Designing a minibinder against a bacterial DUF86 domain-containing protein

The target was a DUF86 domain-containing protein from bacteria.

Target sequence: MLAPRDLQYLLDILISAKLALNYVSRSSWSSFVEDVQLQDSVIRRLEVIGEAERRLSERTRVSLSRIPFIMMRNRIIHEYDKIVLEVVWDTVQQDLPTLVESLEKVLPAQEPEEQSYY

Starting binder sequence: MEKLEFARGQLELLKEGHTIEWALAGILEEVEEKANLEDEEARELYERIFRELEGFLEAMKKRGRLSEEAKAAFRERAIKLAERLIEILERQ

Structure prediction before any mutation:
């Protein structure tokens, strides 16, 4: 059972994850490294995801411990002020597909009528 | 002590090939927040995992992309260290 505020955070995560996947859907590593605008767009999506993840209640985090959260705002790696592009790329390739799939399974019946502007 | 359920989940993600630094950061955060590190072996494992994660991130920052072989070697070592840490802490 998800708390209402946690539901909102998980929906923000899902929407931003889908956006990031779409942004790079036809990119290669080499094209990603050369496209600063694409890099900035993907990094922004990951930052939104990380902020929402940090705000999740402990109960929700424990119940979803097998979801590949990207921990962008984790206190252990606190104030990592330069994003390593390899980490960004690998996160999108290795984690976001599973993150989306997992969240779609645990969220209440997803309502396509809502719009995301992230 | 109580089970470290979040850390256990993150350990499984590490084994499944998900991004190493995120899974380790999640494990270390839960241990830092919830666990008693008075046991010497647990403390040494925590500190070693922390130092190795920092070194891994610094290597990527300085050298650019690491080889898949280097990442796999770190993943294997990280899994063993994290698994042992969680086992010790959960038995207390």

All structures and effects on binding described here came from computational prediction, not from laboratory measurement.

The first variant, E5H+L28V, altered binder Glu5 in helix 1, which lay against target Val62, and binder Leu28 in helix 2, which touched target Ile76. In this variant, predicted recognition of the target was poorer, so the starting sequence remained the working design. His5 only grazed the target, and although Val28 still reached Ile76, binder Leu57 lost target Ile77. Looser hydrophobic packing may have been responsible, but neither substitution was tested alone.

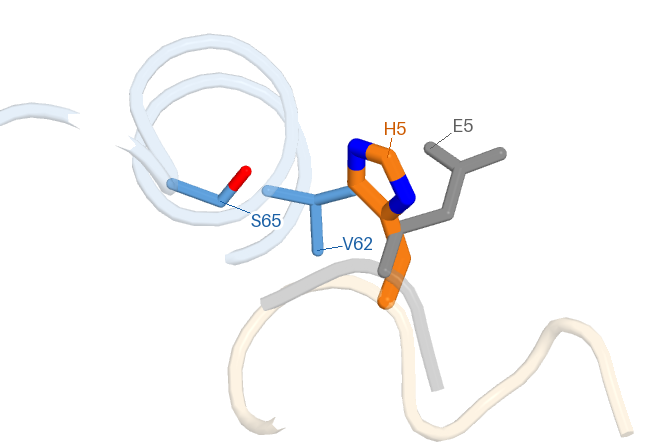
E5H near target Val62 and Ser65, with the old side chain in gray, the new one in orange and target residues in blue. Dashes in these pictures mark polar contacts in a single prediction; the description keeps to bonds found in a majority of the models.

T19K+R65L changed two binder loops. Thr19 had hydrogen-bonded to target Gln94 and Asp95, while Arg65 rested on target Trp29 and formed salt bridges with target Glu86 and Asp90. Modelled engagement of the target waned, and the variant was dropped. Lys19 paired with target Asp90 and Asp95, but Leu65 made no lasting contact and binder His18 lost its hydrogen bonds. The new salt bridges apparently could not repay these losses.

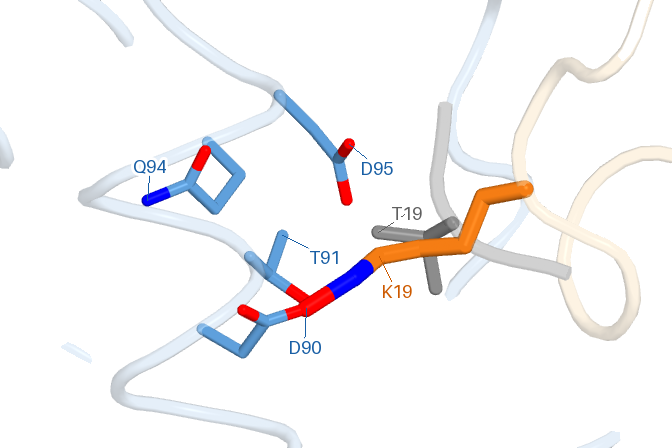
T19K with target Asp90, Thr91, Gln94 and Asp95.

W22F replaced binder Trp22 in helix 2, which nestled among target Ile70, Met71, Met72, Ile77 and Val87 and hydrogen-bonded to target Thr91. The substitution greatly weakened predicted affinity and was rejected. The binder could no longer be placed reliably on the target. Phenylalanine is smaller and lacks the indole NH, so in this sequence it may have anchored the binder too loosely.

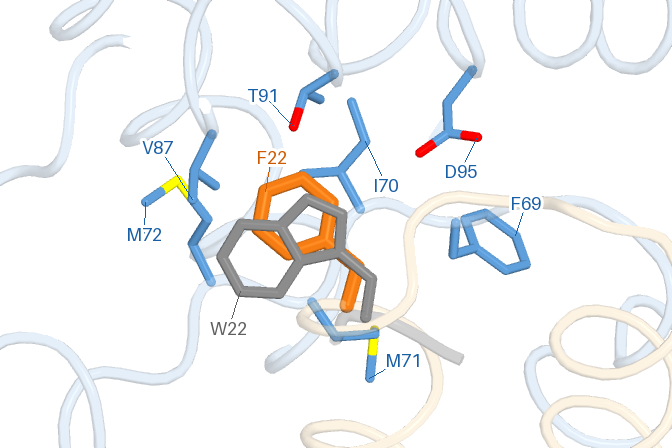
W22F among target Ile70, Met71, Met72, Val87 and Thr91.

The binder was next changed by F6R, in helix 1, where Phe6 lay against target Arg61, Ser65, Phe69 and Met71. What followed for predicted binding was severe impairment, and Phe6 was kept. No dependable complex emerged. A positive charge probably suited neither the nonpolar patch nor the neighboring target arginine.

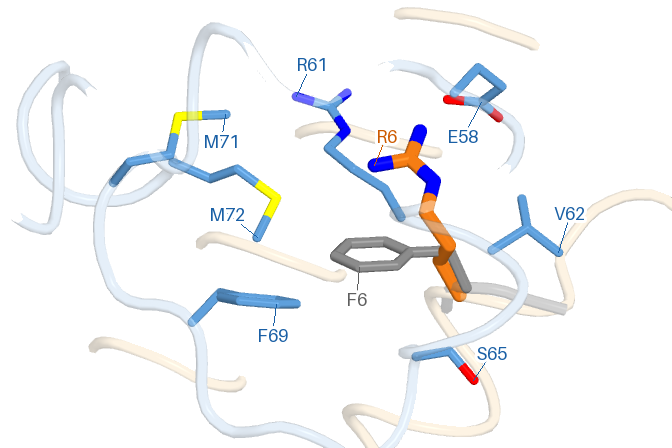
F6R with target Arg61, Ser65, Phe69 and Met71.

G9E added a side chain at binder Gly9 in helix 1, which only brushed target Ser65 and Arg66. In this variant, computed recognition was far poorer, and glycine was retained. The binding orientation became uncertain. The helix plausibly passed too close to the target loop to admit a glutamate, so a position with little contact could still matter.

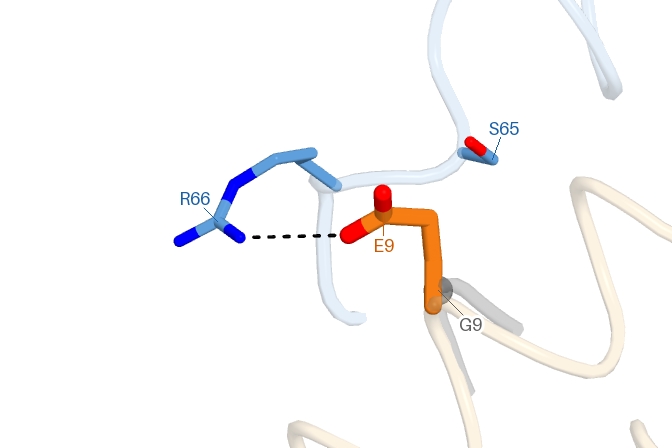
G9E beside target Ser65 and Arg66.

A25L+R65P replaced binder Ala25 in helix 2, which sat against target Asn74 and Ile77, and binder Arg65, the loop partner of target Trp29, Glu86 and Asp90. Predicted engagement fell sharply, and the pair was discarded. No trustworthy arrangement was found. Leucine may have crowded a tight site, or proline may have distorted the loop while removing its contacts.

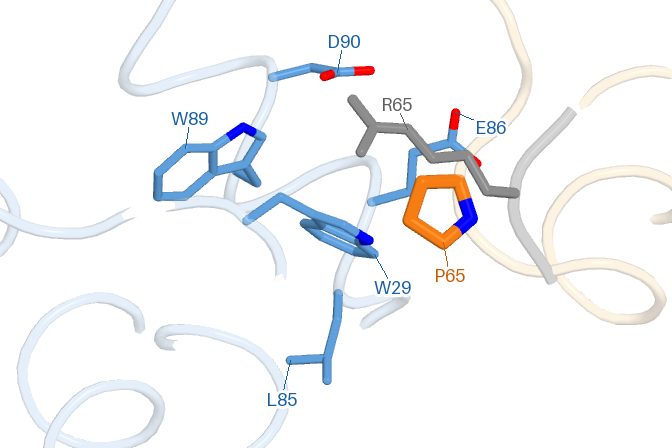
R65P, with the variant overlaid on the earlier design's pose, near target Trp29, Glu86, Trp89 and Asp90.

L53G removed the side chain of binder Leu53 in helix 3, which scarcely reached target Ile77. It improved predicted affinity and entered the working design. Gly53 made no stable contact, but binder Leu13 gained target Ile67 and binder Lys61 gained target Val84. The benefit was presumably indirect, perhaps a small resettling of the helices against the target.

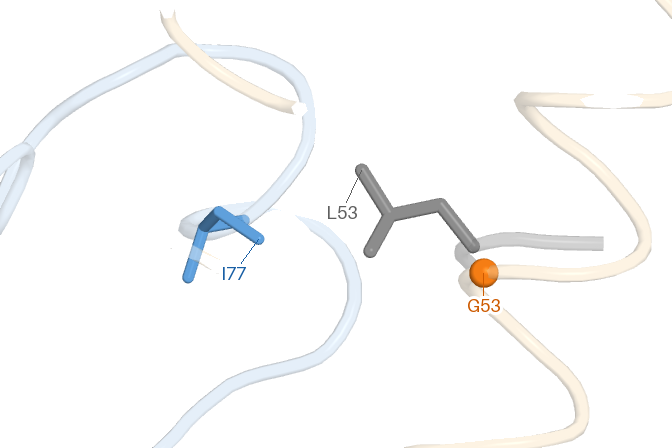
L53G near target Ile77.

The binder was then changed by E16Y, in helix 1, where Glu16 formed a salt bridge with target Arg66. The predicted consequence was impaired binding, so Glu16 stayed. Tyr16 found no steady partner, binder Leu13 lost target Ile67, and binder Glu30 approached the like-charged target Glu58. These wider shifts may have mattered more than the missing salt bridge itself.

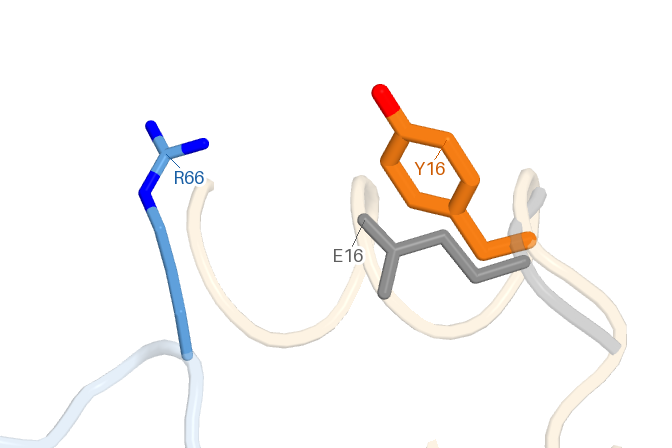
E16Y near target Arg66.

E5G+L13V shortened two side chains in binder helix 1: Glu5, which touched target Val62, and Leu13, which lay on target Arg66, Ile67 and Pro68. In this variant, predicted recognition was far better, and both substitutions joined L53G in the working design. Val13 kept the same partners and Gly5 grazed target Ser65, while binder Gln10 gained a backbone-to-backbone hydrogen bond with Ser65 and contact with target Phe69. Smaller side chains probably let the helix sit closer to the loop, although their separate shares were unknown.

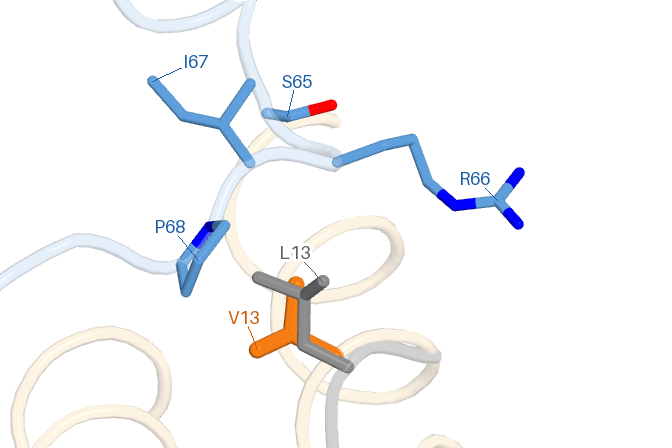
L13V with target Ser65, Arg66, Ile67 and Pro68.

E16Q+M60E altered binder Glu16, paired with target Arg66, and binder Met60 in helix 3, which leaned on target Glu86 and Val87. Modelled engagement persisted essentially unchanged, and the variant was not adopted. Gln16 hardly reached Arg66, Glu60 sat near the like-charged target Asp90, and binder Leu66 lost its backbone hydrogen bond to Glu86. Neither original side chain therefore seemed essential.

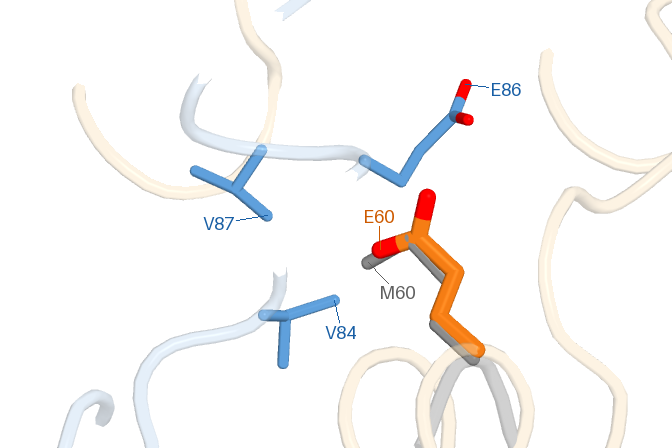
M60E with target Val84, Glu86 and Val87.

F6W enlarged binder Phe6, which now touched target Arg61, Ser65 and Phe69. It weakened predicted affinity and was set aside. Trp6 kept those partners and added target Met71, but binder Gln10 lost target Phe69 and binder Val13 lost target Ile67. The larger ring may have propped helix 1 away from the loop.

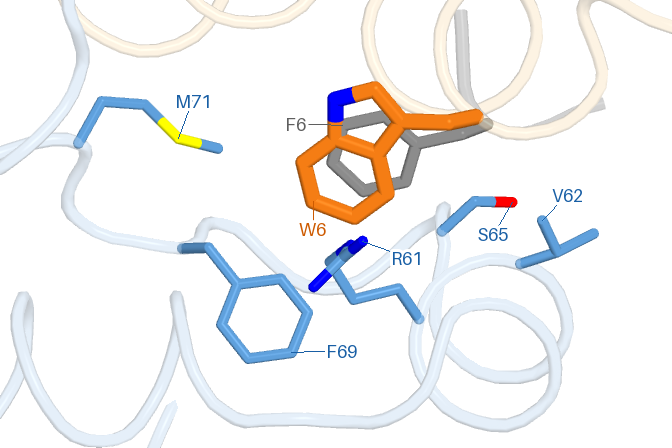
F6W with target Arg61, Ser65, Phe69 and Met71.

Next the binder was changed by H18L+A25M. Its loop residue His18 touched target Pro68 and Thr98 and hydrogen-bonded to target Gln94 and Asp95, while its Ala25 fitted against target Met71, Asn74 and Ile77. A large impairment of predicted binding followed, and neither substitution was kept. Leu18 retained Pro68 and Thr98 without the hydrogen bonds, and Met25 lay instead on target Ile76, which binder Leu28 no longer reached. Lost polar bonding, crowding at position 25, or both could have been the cause.

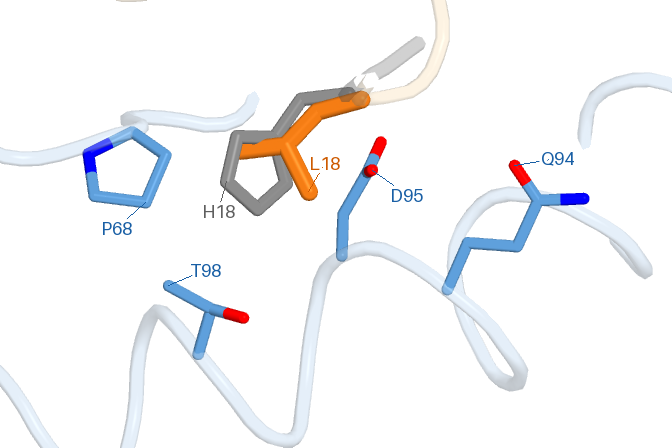
H18L with target Pro68, Gln94, Asp95 and Thr98.

K80E reversed the charge of binder Lys80 in helix 4, which had no consistent target partner. In this variant, predicted recognition was intact but no better, so the working design stood. Glu80 also stayed clear of the target, which probably explained the tolerance despite some reshuffled contacts along helix 2.

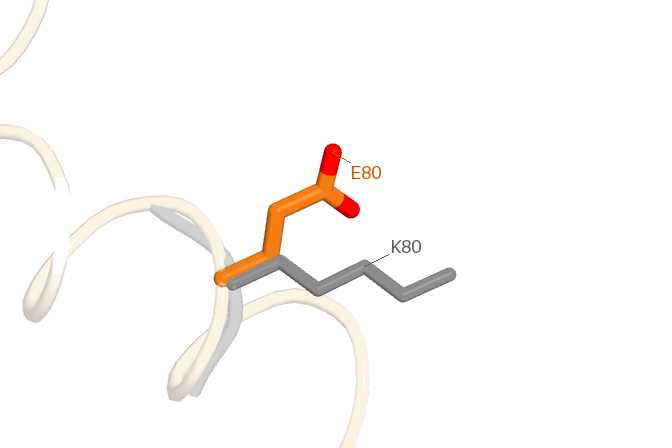
K80E, with no target residue near enough to be drawn.

E32M+M60Q replaced binder Glu32 in helix 2, salt-bridged to target Arg75, and binder Met60, which rested on target Glu86 and Val87. Computed engagement remained about level, and the pair was not carried forward. Met32 lay along Arg75, Gln60 only skimmed the target, and binder Arg65 lost its salt bridge to Glu86. Packing against the arginine may have offset some of the losses.

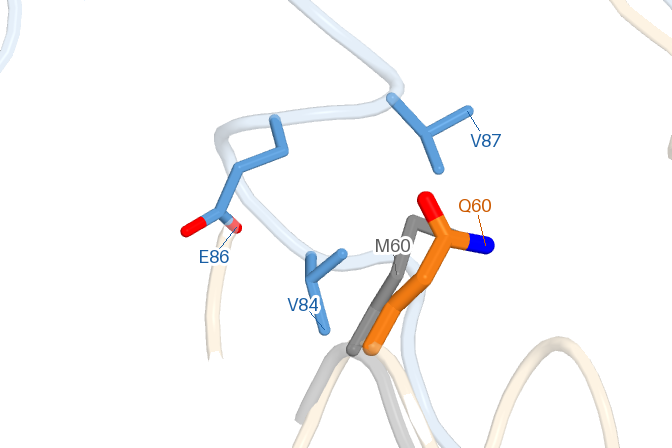
M60Q with target Val84, Glu86 and Val87.

R75Q changed the binder's own Arg75, in helix 4, which lightly touched target Gln94. It lowered predicted affinity and was rejected. Gln75 had no regular partner, binder His18 lost its packing against target Asp95, and helix 2 gave up contacts with target Asn74 and Ile77. The contacts did not clearly explain the result, though the positive charge might have complemented nearby target acids at a distance.

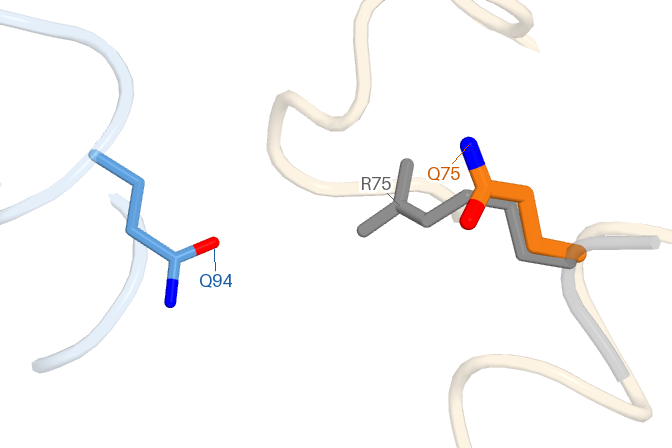
R75Q near target Gln94.

The binder was also changed by G17E+E58D. Its loop residue Gly17 just reached target Gln94, and its Glu58 in helix 3 had no steady partner. No net effect on binding was predicted, and neither substitution was retained. Glu17 still only brushed Gln94 and Asp58 remained free, suggesting that both positions were peripheral. Binder Glu16 lost its salt bridge to target Arg66 without evident cost.

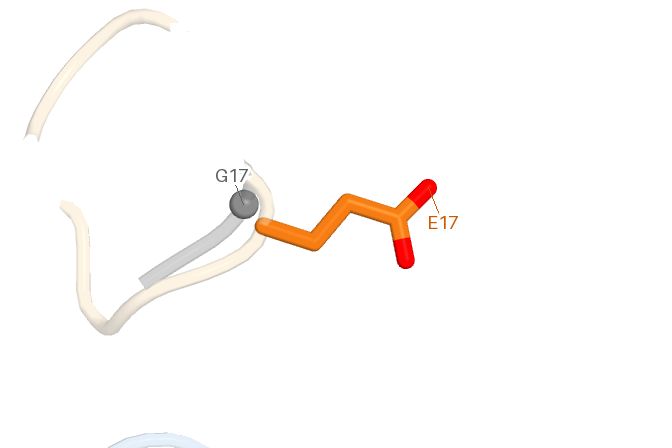
G17E, with no target residue within drawing range.

E29K+R65M altered binder Glu29 in helix 2, which bonded to target Arg54 and Asn74, and binder Arg65, which touched target Trp29 and paired with target Glu86 and Asp90. In this variant, predicted recognition was about the same, and the working design was left alone. Lys29 merely grazed target Met71, whereas Met65 spread over target Trp29, Glu86, Trp89 and Asp90. A long, flexible side chain could apparently serve at position 65 without a charge.

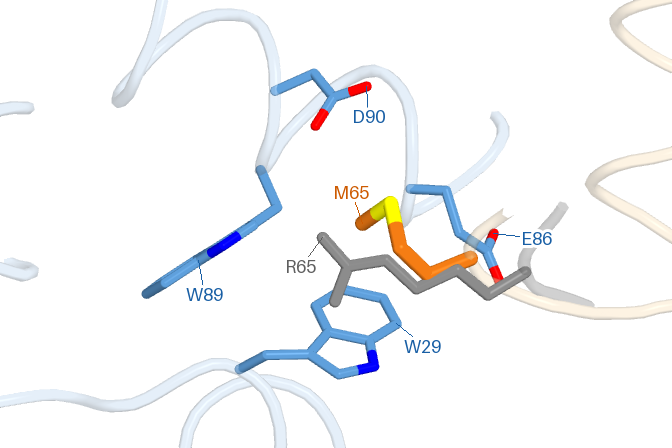
R65M with target Trp29, Glu86, Trp89 and Asp90.

W22F+F50L replaced binder Trp22, seated in its hydrophobic pocket and bonded to target Thr91, together with binder Phe50 in helix 3, which touched target Ile76. Predicted engagement persisted with little change, and the variant was not taken up. Phe22 occupied the same pocket without the hydrogen bond, Leu50 touched target Arg75 and Ile76, and binder Leu24 also reached Ile76. The contrast with W22F alone suggested that context mattered, but F50L and the substitutions adopted in between could not be separated as causes.

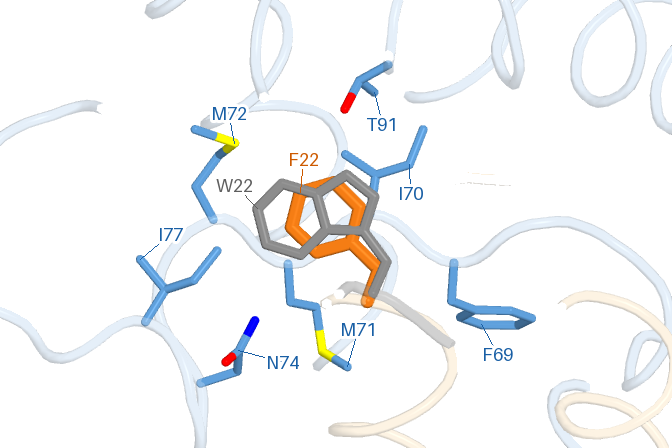
W22F among target Ile70, Met71, Met72, Ile77 and Thr91.

E58Y+L66H changed binder Glu58, which lacked a stable target contact, and the binder loop residue Leu66, whose backbone hydrogen-bonded to target Glu86. The pair left predicted affinity much as it was and was not adopted. Tyr58 reached target Tyr80, but His66 made no lasting contact, and binder Arg65 and Lys71 lost their salt bridges to Glu86. The gain and the losses may have cancelled.

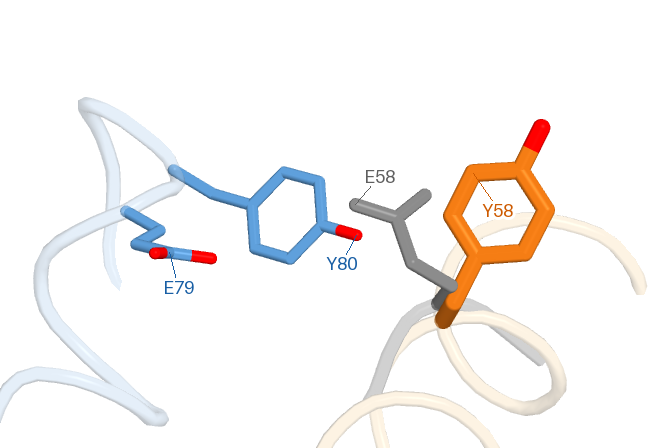
E58Y with target Glu79 and Tyr80.

The best design overall was thus E5G+L13V+L53G, which had a confidently modelled interface and far better predicted binding than the start.

Final binder sequence: MEKLGFARGQLEVLKEGHTIEWALAGILEEVEEKANLEDEEARELYERIFREGEGFLEAMKKRGRLSEEAKAAFRERAIKLAERLIEILERQ

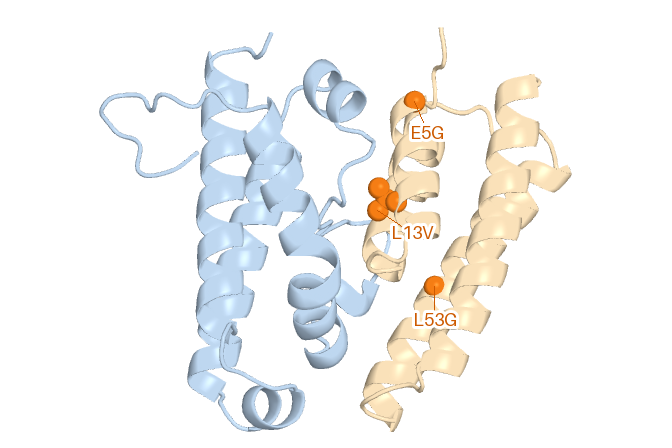
The final complex, with the target in pale blue, the binder in pale orange and side chains that differ from the start as orange spheres.

For this target, the predictions favored a close fit between binder helix 1 and the target loop from Ser65 to Phe69. That meant phenylalanine at binder position 6, glycine at 9, and the small pair Gly5 and Val13, with Gln10 bonding to the loop backbone. At the center of the binder's interface they favored hydrogen bonds from His18 and Thr19 to target Asp95, a small residue at 25, and an aromatic ring at 22, where tryptophan was the safer choice. Nonpolar binder residues at 28, 50 and 57 covered target Ile76 and Ile77, while Gly53 seemed to help indirectly. Position 65 appeared to need a long side chain able to reach target Trp29 and Glu86.

The predictions disfavored arginine or tryptophan at binder position 6, glutamate at 9, tyrosine at 16 and glutamine in place of Arg75. They also went against variants with bulk at 25 or with His18 or Thr19 replaced, although that evidence came only from paired substitutions. Several salt bridges could be given up at little predicted cost, which suggested that a snug fit mattered more here than any single charge pair.